# Nanobody design against IscA

The target is the Fe-S cluster assembly iron-binding protein IscA from Micrococcales, possibly a single domain of it.

Target sequence: MLEPTSVREALASVEPGKQVRVQAALVTEDDVPFLCDSVEDSDPEQCSDPKVEIVGAPIEELGLTERSGELTGEVDIVTTIDDQTATFVGLGSETTTREPP

Starting nanobody, numbered sequentially along the chain: QVQLVETGGGLVQAGGSLRLSCVASGGTSSIFIYGWFRQAPGKERDFVAGIDLGDDDTYYQDSVKGRFTISRDNAKNTVYLQMNSLKPEDTAVYYCKAVTYSKTTRRQVDNVWGRGTLVTVSS

Computed backbone of the complex, before any changes:
């Protein structure tokens, strides 16, 4: 199963088109979702650098909280990373949980 | 803008050692991560080792952990891969990667790759 990484570790180790599991903050900035390793305490909240835009994430299923018109929260997801964009593949727990209860 | 040149590849006997170098030029202040990858014939390119220039954290593929060491020399804009206890399975073209980020735009996380250097490990 995929081992979780930070955004910075994912950027170091991932090849384009290959899946990586990322545990990170997800923050929207002007309704655009970004992944980052930490969130600045600003209004609205912002990702600390570096940040990577994520597309295709199921925003409603990620347990995010709204503050000042933007969403934030911690996520555990599987993505691919191409160029400057992450693409959602699945939830981290679901892609690692093929075992029966 | 950023350019990477790898050197140090060659032919070595199993059990031997090599040190690869990657010299960066061009907008090197934008680099925040270096990585080494390798590609054996007929296989996908695989991660080997990485170093985060912000906190000096290092990352290694399990198969090289304890045998390979990534390091850097900021004064020379150079990253190294020290490879010890080499095995025939380590035979591959080794690529240096730099990850760059423009703080001005905050949307330009780009990968820059070198052209690679061949390492051949014989029995």
């Amino acid at each position: 199963m995929l081992e979780p990484t930070s955004v910075r570790e994912a950027l170091a180790s991932v090849e384009p088109g290959k899946q990586v599991r990322v545990q990170a903050a997800l923050v929207t900035e002007d309704d655009v979702p970004f992944l980052c390793d930490s969130v600045e305490d600003s209004d609205p909240e912002q990702c600390s650098d570096p940040k990577v835009e994520i597309v295709g994430a199921p925003i409603e299923e990620l347990g995010l909280t709204e503050r000042s018109g933007e969403l934030t929260g911690e996520v555990d997801i599987v993505t691919t990373i191409d160029d400057q964009t992450a693409t959602f593949v699945g939830l981290g727990s679901e892609t690692t949980t093929r075992e029966p209860p | 803008q950023v350019q990477l040149v790898e050197t140090g590849g060659g032919l070595v006997q199993a059990g031997g050692s090599l040190r690869l170098s990657c010299v960066a030029s061009g907008g090197t202040s934008s680099i925040f991560i270096y990585g080494w990858f390798r590609q054996a014939p007929g296989k996908e390119r695989d991660f080997v080792a990485g170093i985060d220039l912000g906190d000096d954290d290092t990352y290694y593929q399990d198969s090289v952990k304890g045998r390979f060491t990534i390091s850097r020399d900021n004064a020379k804009n150079t990253v190294y891969l020290q490879m010890n206890s080499l095995k025939p399975e380590d035979t591959a073209v080794y690529y240096c990667k730099a990850v760059t980020y423009s703080k001005t735009t905050r949307r330009q996380v780009d990968n820059v790759w070198g052209r690679g250097t061949l390492v051949t490990v014989s029995s």

Every structure and every effect on binding described here is a computational prediction, not a measurement.

## 1. Y101P and Q108H

This CDR3 mutant scores level with the starting design, which remains the template, meaning the best design so far. Pro101 gives up the tyrosine's hydrogen bond to target Asp49 and its packing on Asp49 and Pro50. His108 reaches target Phe34 and Lys51, whereas the glutamine only grazed Gln84. Loss and gain may cancel.

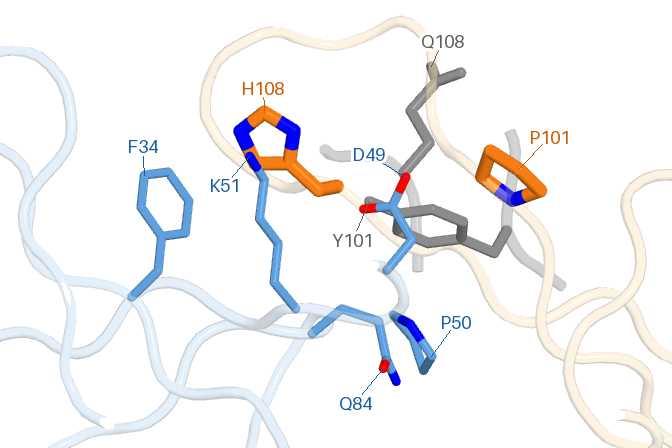
Q108H and Y101P near target Phe34, Asp49, Pro50 and Lys51, with old side chains gray, new ones orange and target residues blue. Throughout, dashed lines are the polar contacts of just the one model drawn; the text follows the consensus of the predictions, so the two can differ.

## 2. D55I and D110Y

The mutant is predicted to bind more tightly and becomes the template. In CDR2, Asp55 had no stable contact, while Ile55 lies against target Arg8, whose long side chain offers a partly nonpolar surface. In CDR3, Tyr110 replaces a hydrogen bond to target Gln84 with packing. Either change could be responsible.

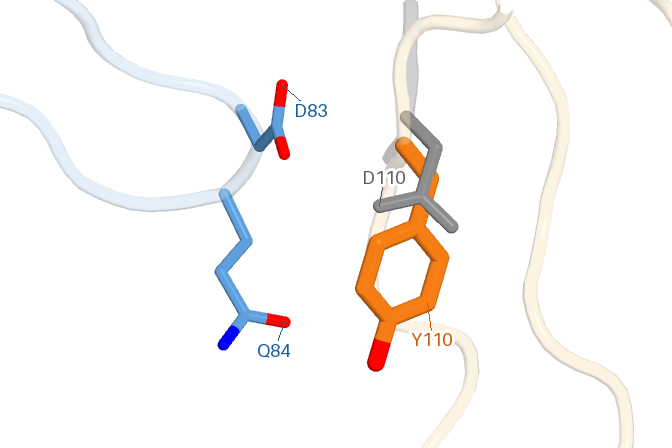
D110Y beside target Asp83 and Gln84.

## 3. F32L, I33T, I55R and R107Y

These changes are expected to give a much weaker binder and are dropped. In CDR1, Leu32 keeps target Pro50 but loses Leu11, which Thr33 now touches. Arg55 puts a positive charge beside target Arg8, probably a repulsion. Tyr107 trades a salt bridge with target Asp49 for packing on Phe34 and Lys51.

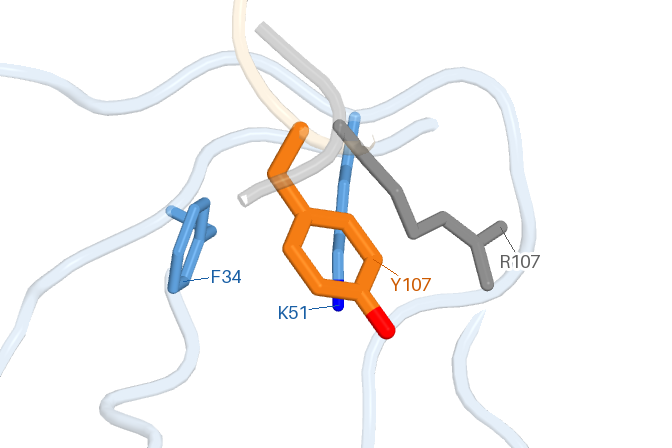
R107Y near target Phe34 and Lys51, with the old binder overlaid on the new pose.

## 4. G54E and T100V

This pair scores above the template and is carried forward. Gly54 hardly reached target Arg8, but Glu54 lies along it and forms a salt bridge, joining the one from the binder's Asp52. Position 100 has no lasting target contact with either side chain, so the added charge pair is the likelier cause.

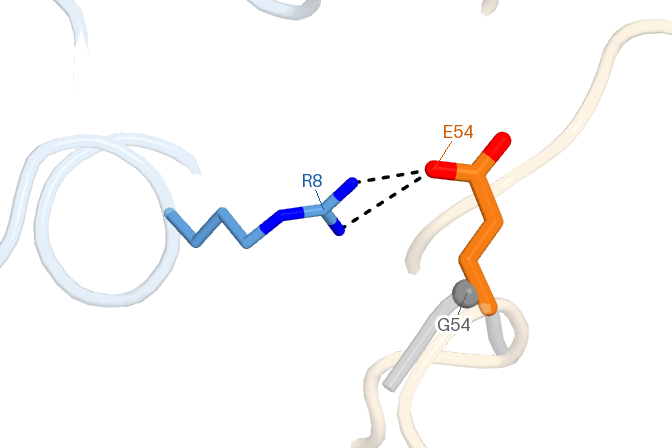
G54E beside target Arg8.

## 5. F32Y and Y59F

Binding is predicted to be much weaker, so the template stands. Tyr32 retains target Pro50 but loses Leu11, and its hydroxyl may suit that nonpolar patch poorly. In CDR2, Phe59 keeps the tyrosine's contacts with target Glu9 and Ala12 and adds Arg8. These small shifts do not fully explain so large a drop.

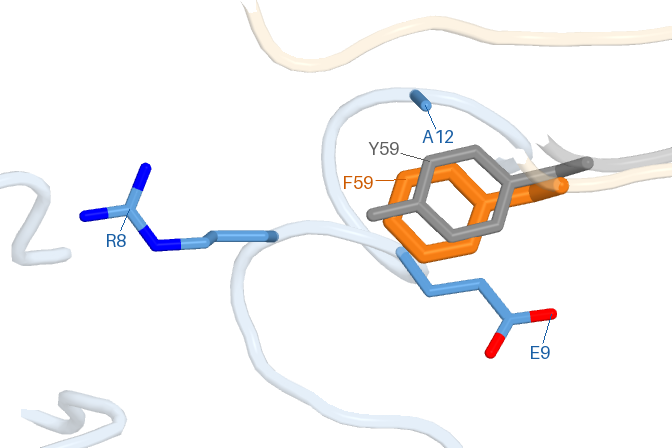
Y59F against target Arg8, Glu9 and Ala12.

## 6. D52S, Y101F, R107P and V109L

The mutant scores below the template and is set aside. Ser52 loses the salt bridge to target Arg8, and Pro107 loses the one to Asp49, touching Gln84 instead. Phe101 shifts from target Pro50 toward Lys51, while Leu109 adds Val52 and Gln84 to its Leu11 contact. The extra packing apparently fails to offset the losses.

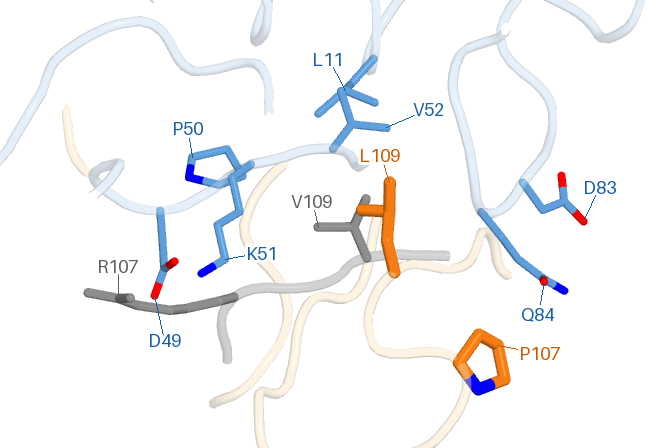
V109L and R107P near target Leu11, Asp49, Val52 and Gln84.

## 7. F32M, D52F, E54G and R107Q

A much weaker binder is expected, and no change is kept. Phe52 and Gly54 remove both existing salt bridges to target Arg8, a likely cost even though the binder's Asp57 forms a new one. Met32 loses target Leu11. Gln107 exchanges the salt bridge with target Asp49 for a hydrogen bond to Lys51.

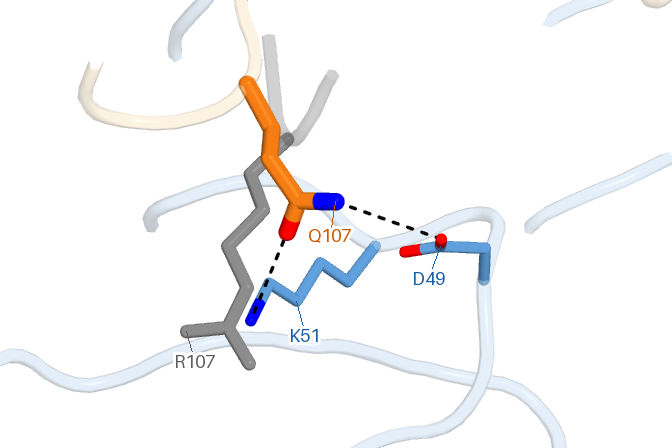
R107Q near target Asp49 and Lys51, with the old binder superposed on the new pose.

## 8. T105S, R107H, Q108D and V109I

This CDR3 mutant is predicted to bind more tightly and takes over as the template. His107 gives up the salt bridge with target Asp49 but rests on Lys51, possibly easing the repulsion arginine met there. Ile109 contacts target Pro50 instead of Leu11. Like the residues they replace, Ser105 makes no stable contact and Asp108 only brushes target Gln84.

Elsewhere, the binder's Glu44 and Arg45 gain salt bridges to target Lys18 and Glu15. No single change can be credited.

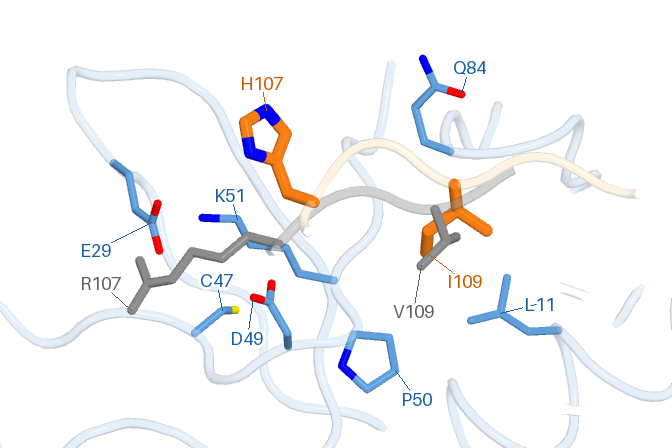
V109I and R107H near target Leu11, Asp49, Pro50 and Lys51.

## 9. I33R and Y59N

The pair scores far below the template and is discarded. Ile33 and Tyr59 both lay against the target helix at Ala12, with Ile33 also touching Arg8. Arginine could be repelled there, and asparagine offers less surface than a ring. The mutant cannot be placed reliably on the target, so these reasons are tentative.

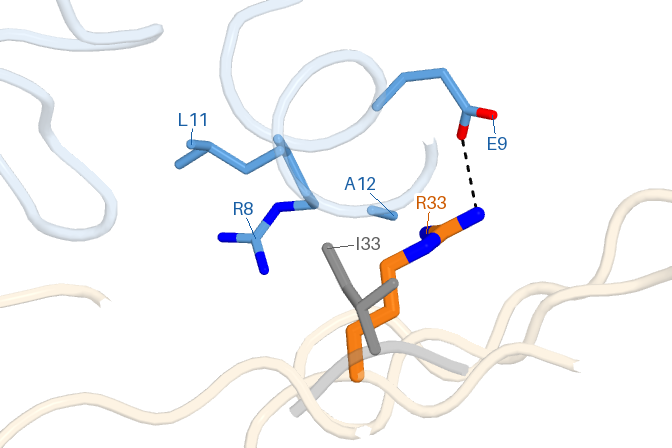
I33R near target Arg8, Glu9, Leu11 and Ala12.

## 10. F32V and V99L

The mutant is predicted to bind much more weakly, leaving the template in place. Val32 seems too short to reach target Leu11 and Pro50, both of which phenylalanine covered. Leu99 sits more fully on Leu11 than valine did, but the binder also loses backbone hydrogen bonds involving target Val14 and Asp83.

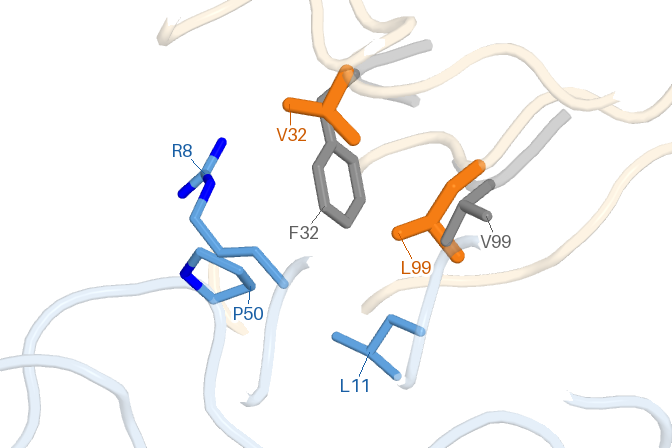
F32V and V99L near target Arg8, Leu11 and Pro50.

## 11. I55V and K97N

These changes score far below the template and are not retained. Val55 still touches target Arg8. In CDR3, however, Asn97 loses the lysine's hydrogen bonds to the backbone of target Leu11, Ala12 and Val14. This is the likelier cause, since lysine's long, positive side chain suits the carbonyls exposed at a helix end.

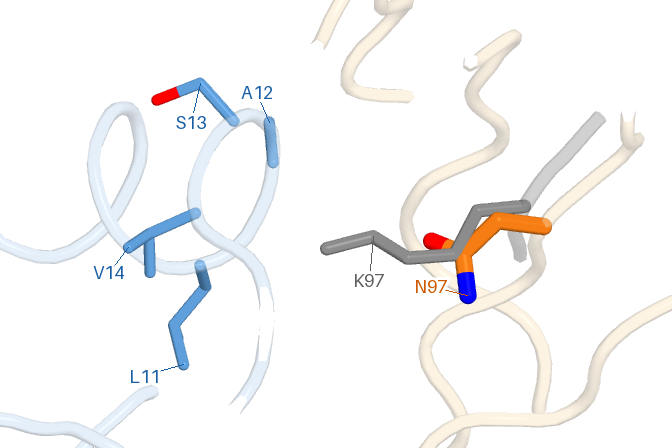
K97N beside target Leu11, Ala12, Ser13 and Val14.

## 12. R106Y and Y110F

Predicted binding is essentially unchanged, and so is the template. Arg106 only skimmed target Asp49, and Tyr106 has no stable contact. Both rings at position 110 merely brush target Asp83. The two positions appear peripheral in this template.

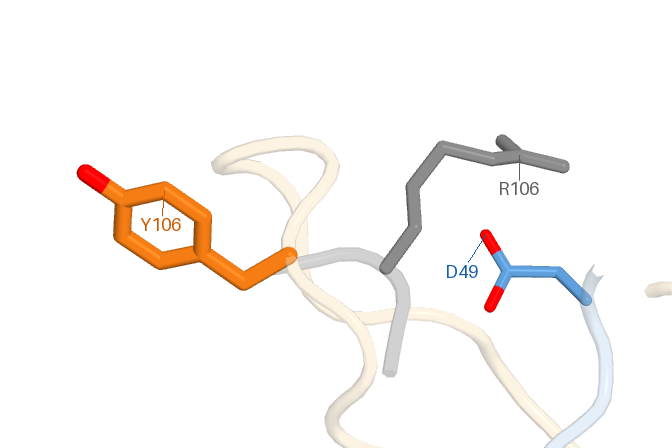
R106Y near target Asp49.

## 13. I55S and H107Y

This mutant is expected to be a weaker binder and is dropped. Tyr107 rests on target Lys51 as histidine did, while the small, polar Ser55 loses contact with target Arg8. That points to the missing packing at position 55, though the change is not tested alone.

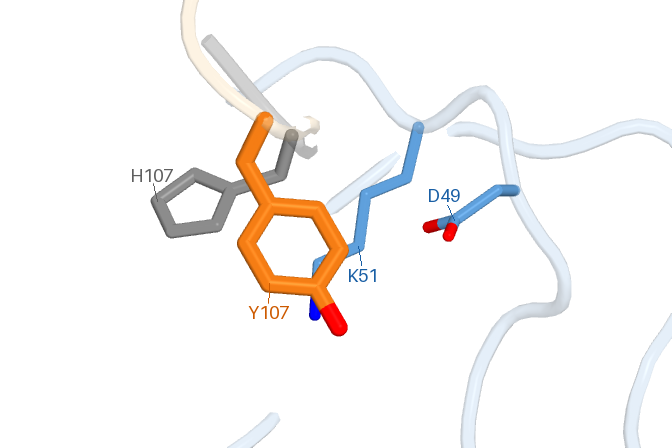
H107Y near target Asp49 and Lys51.

## 14. I55D, Y101P, H107R and Y110D

Much weaker binding is predicted, and the template stays. Asp55 leaves target Arg8, and Pro101 leaves Pro50. Arg107 gains a salt bridge to target Glu29 but again brings positive charge near Lys51, while Asp110 touches Gln84. Y101P was tolerated alongside Q108H in mutant 1, so its effect may depend on its neighbors.

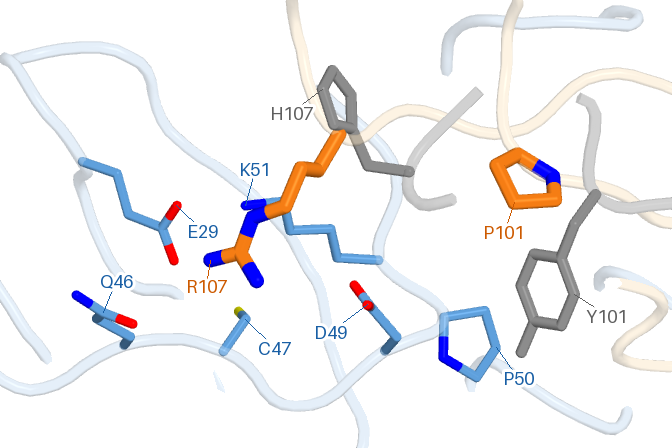
H107R and Y101P near target Glu29, Asp49, Pro50 and Lys51.

## 15. I55F and Y101L

The mutant scores below the template and is not adopted. Phe55 still contacts target Arg8, but the binder's Asp52 no longer packs there, perhaps crowded by the ring. Leu101 touches target Asp49 rather than Pro50, a less natural partner for a nonpolar side chain.

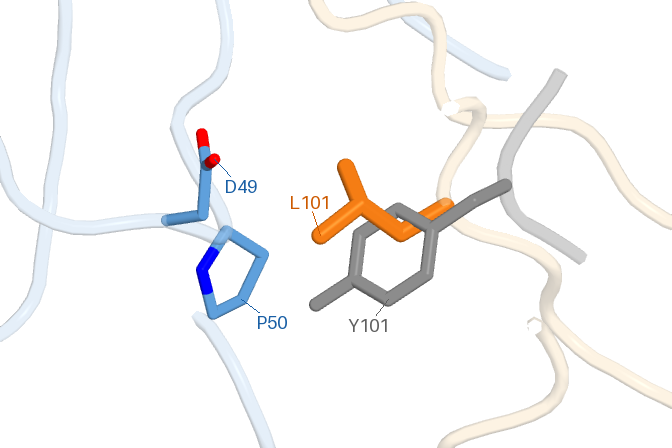
Y101L beside target Asp49 and Pro50.

## 16. F32D and E54Q

This pair is expected to be a much weaker binder, so neither change is kept. Asp32 loses the nonpolar contacts with target Leu11 and Pro50 and scarcely reaches Arg8. Gln54 stays on target Arg8, but with a neutral hydrogen bond in place of the salt bridge. Both changes plausibly contribute.

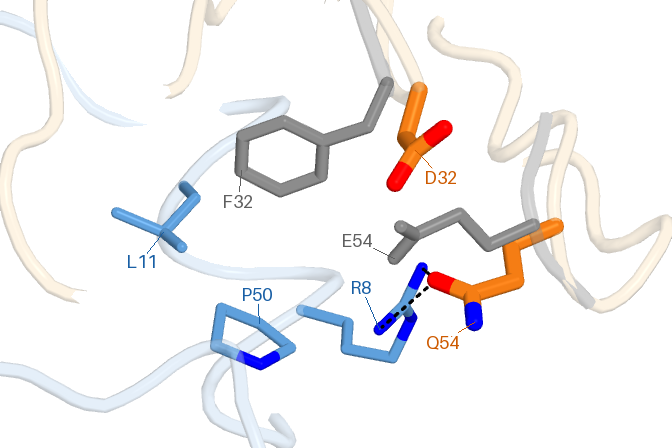
F32D and E54Q near target Arg8, Leu11 and Pro50.

## 17. I33E, Y59H, D108N and I109H

The mutant scores far below the template and is discarded. Polar side chains replace Ile33 and Tyr59, which covered target Ala12, and Ile109, which lay on Pro50. Asp108 had only a glancing contact with target Gln84. Lost nonpolar packing is a plausible cause, but the predicted placement is too uncertain to assign new contacts.

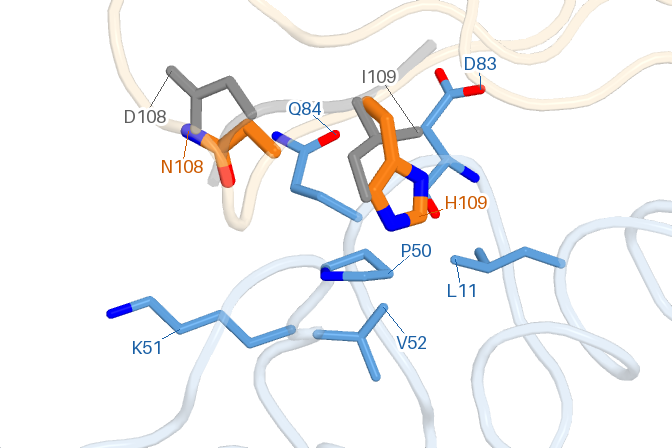
I109H and D108N near target Pro50, Lys51 and Gln84, with the mutant overlaid on the template's pose.

## The best design and what the target favors

Mutant 8 is the best design. It has a confidently modelled interface and is predicted to bind much more tightly than the start. It carries G54E, D55I, T100V, T105S, R107H, Q108D, V109I and D110Y.

Final sequence: QVQLVETGGGLVQAGGSLRLSCVASGGTSSIFIYGWFRQAPGKERDFVAGIDLEIDDTYYQDSVKGRFTISRDNAKNTVYLQMNSLKPEDTAVYYCKAVVYSKTSRHDIYNVWGRGTLVTVSS

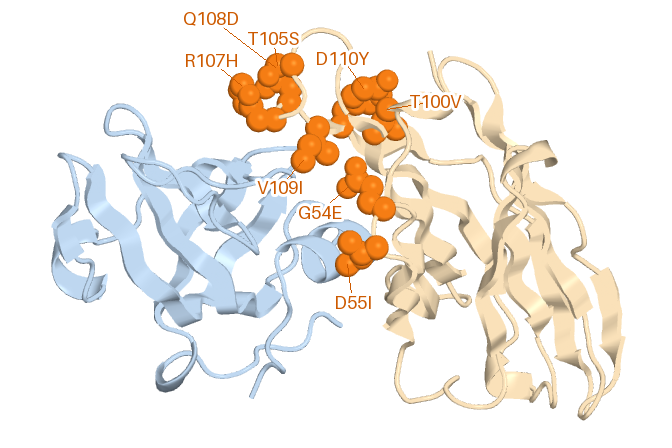
The final complex, with the target pale blue, the binder pale orange and side chains that differ from the start as orange spheres.

The predictions favor surrounding target Arg8 with acidic side chains at binder positions 52 and 54 and isoleucine at 55. They also favor Phe32 over target Leu11 and Pro50, Ile33 and Tyr59 against the helix at Ala12, and Lys97 reaching the backbone at the helix end. Every mutant altering one of these last four residues scores far lower, although always with other changes present.

In the favored arrangement, the binder's Tyr101 and Ile109 cover target Pro50, and His107 rests on Lys51. Framework residues, never varied, add aromatic packing around target Ala12, Ser13 and Glu15, and salt bridges to Glu15 and Lys18. Binder positions 106 and 110 appear more permissive.

The predictions argue against replacing Phe32 even conservatively, shortening Lys97, removing the acids beside target Arg8, placing positive charge next to it, or making binder positions 33 and 55 polar.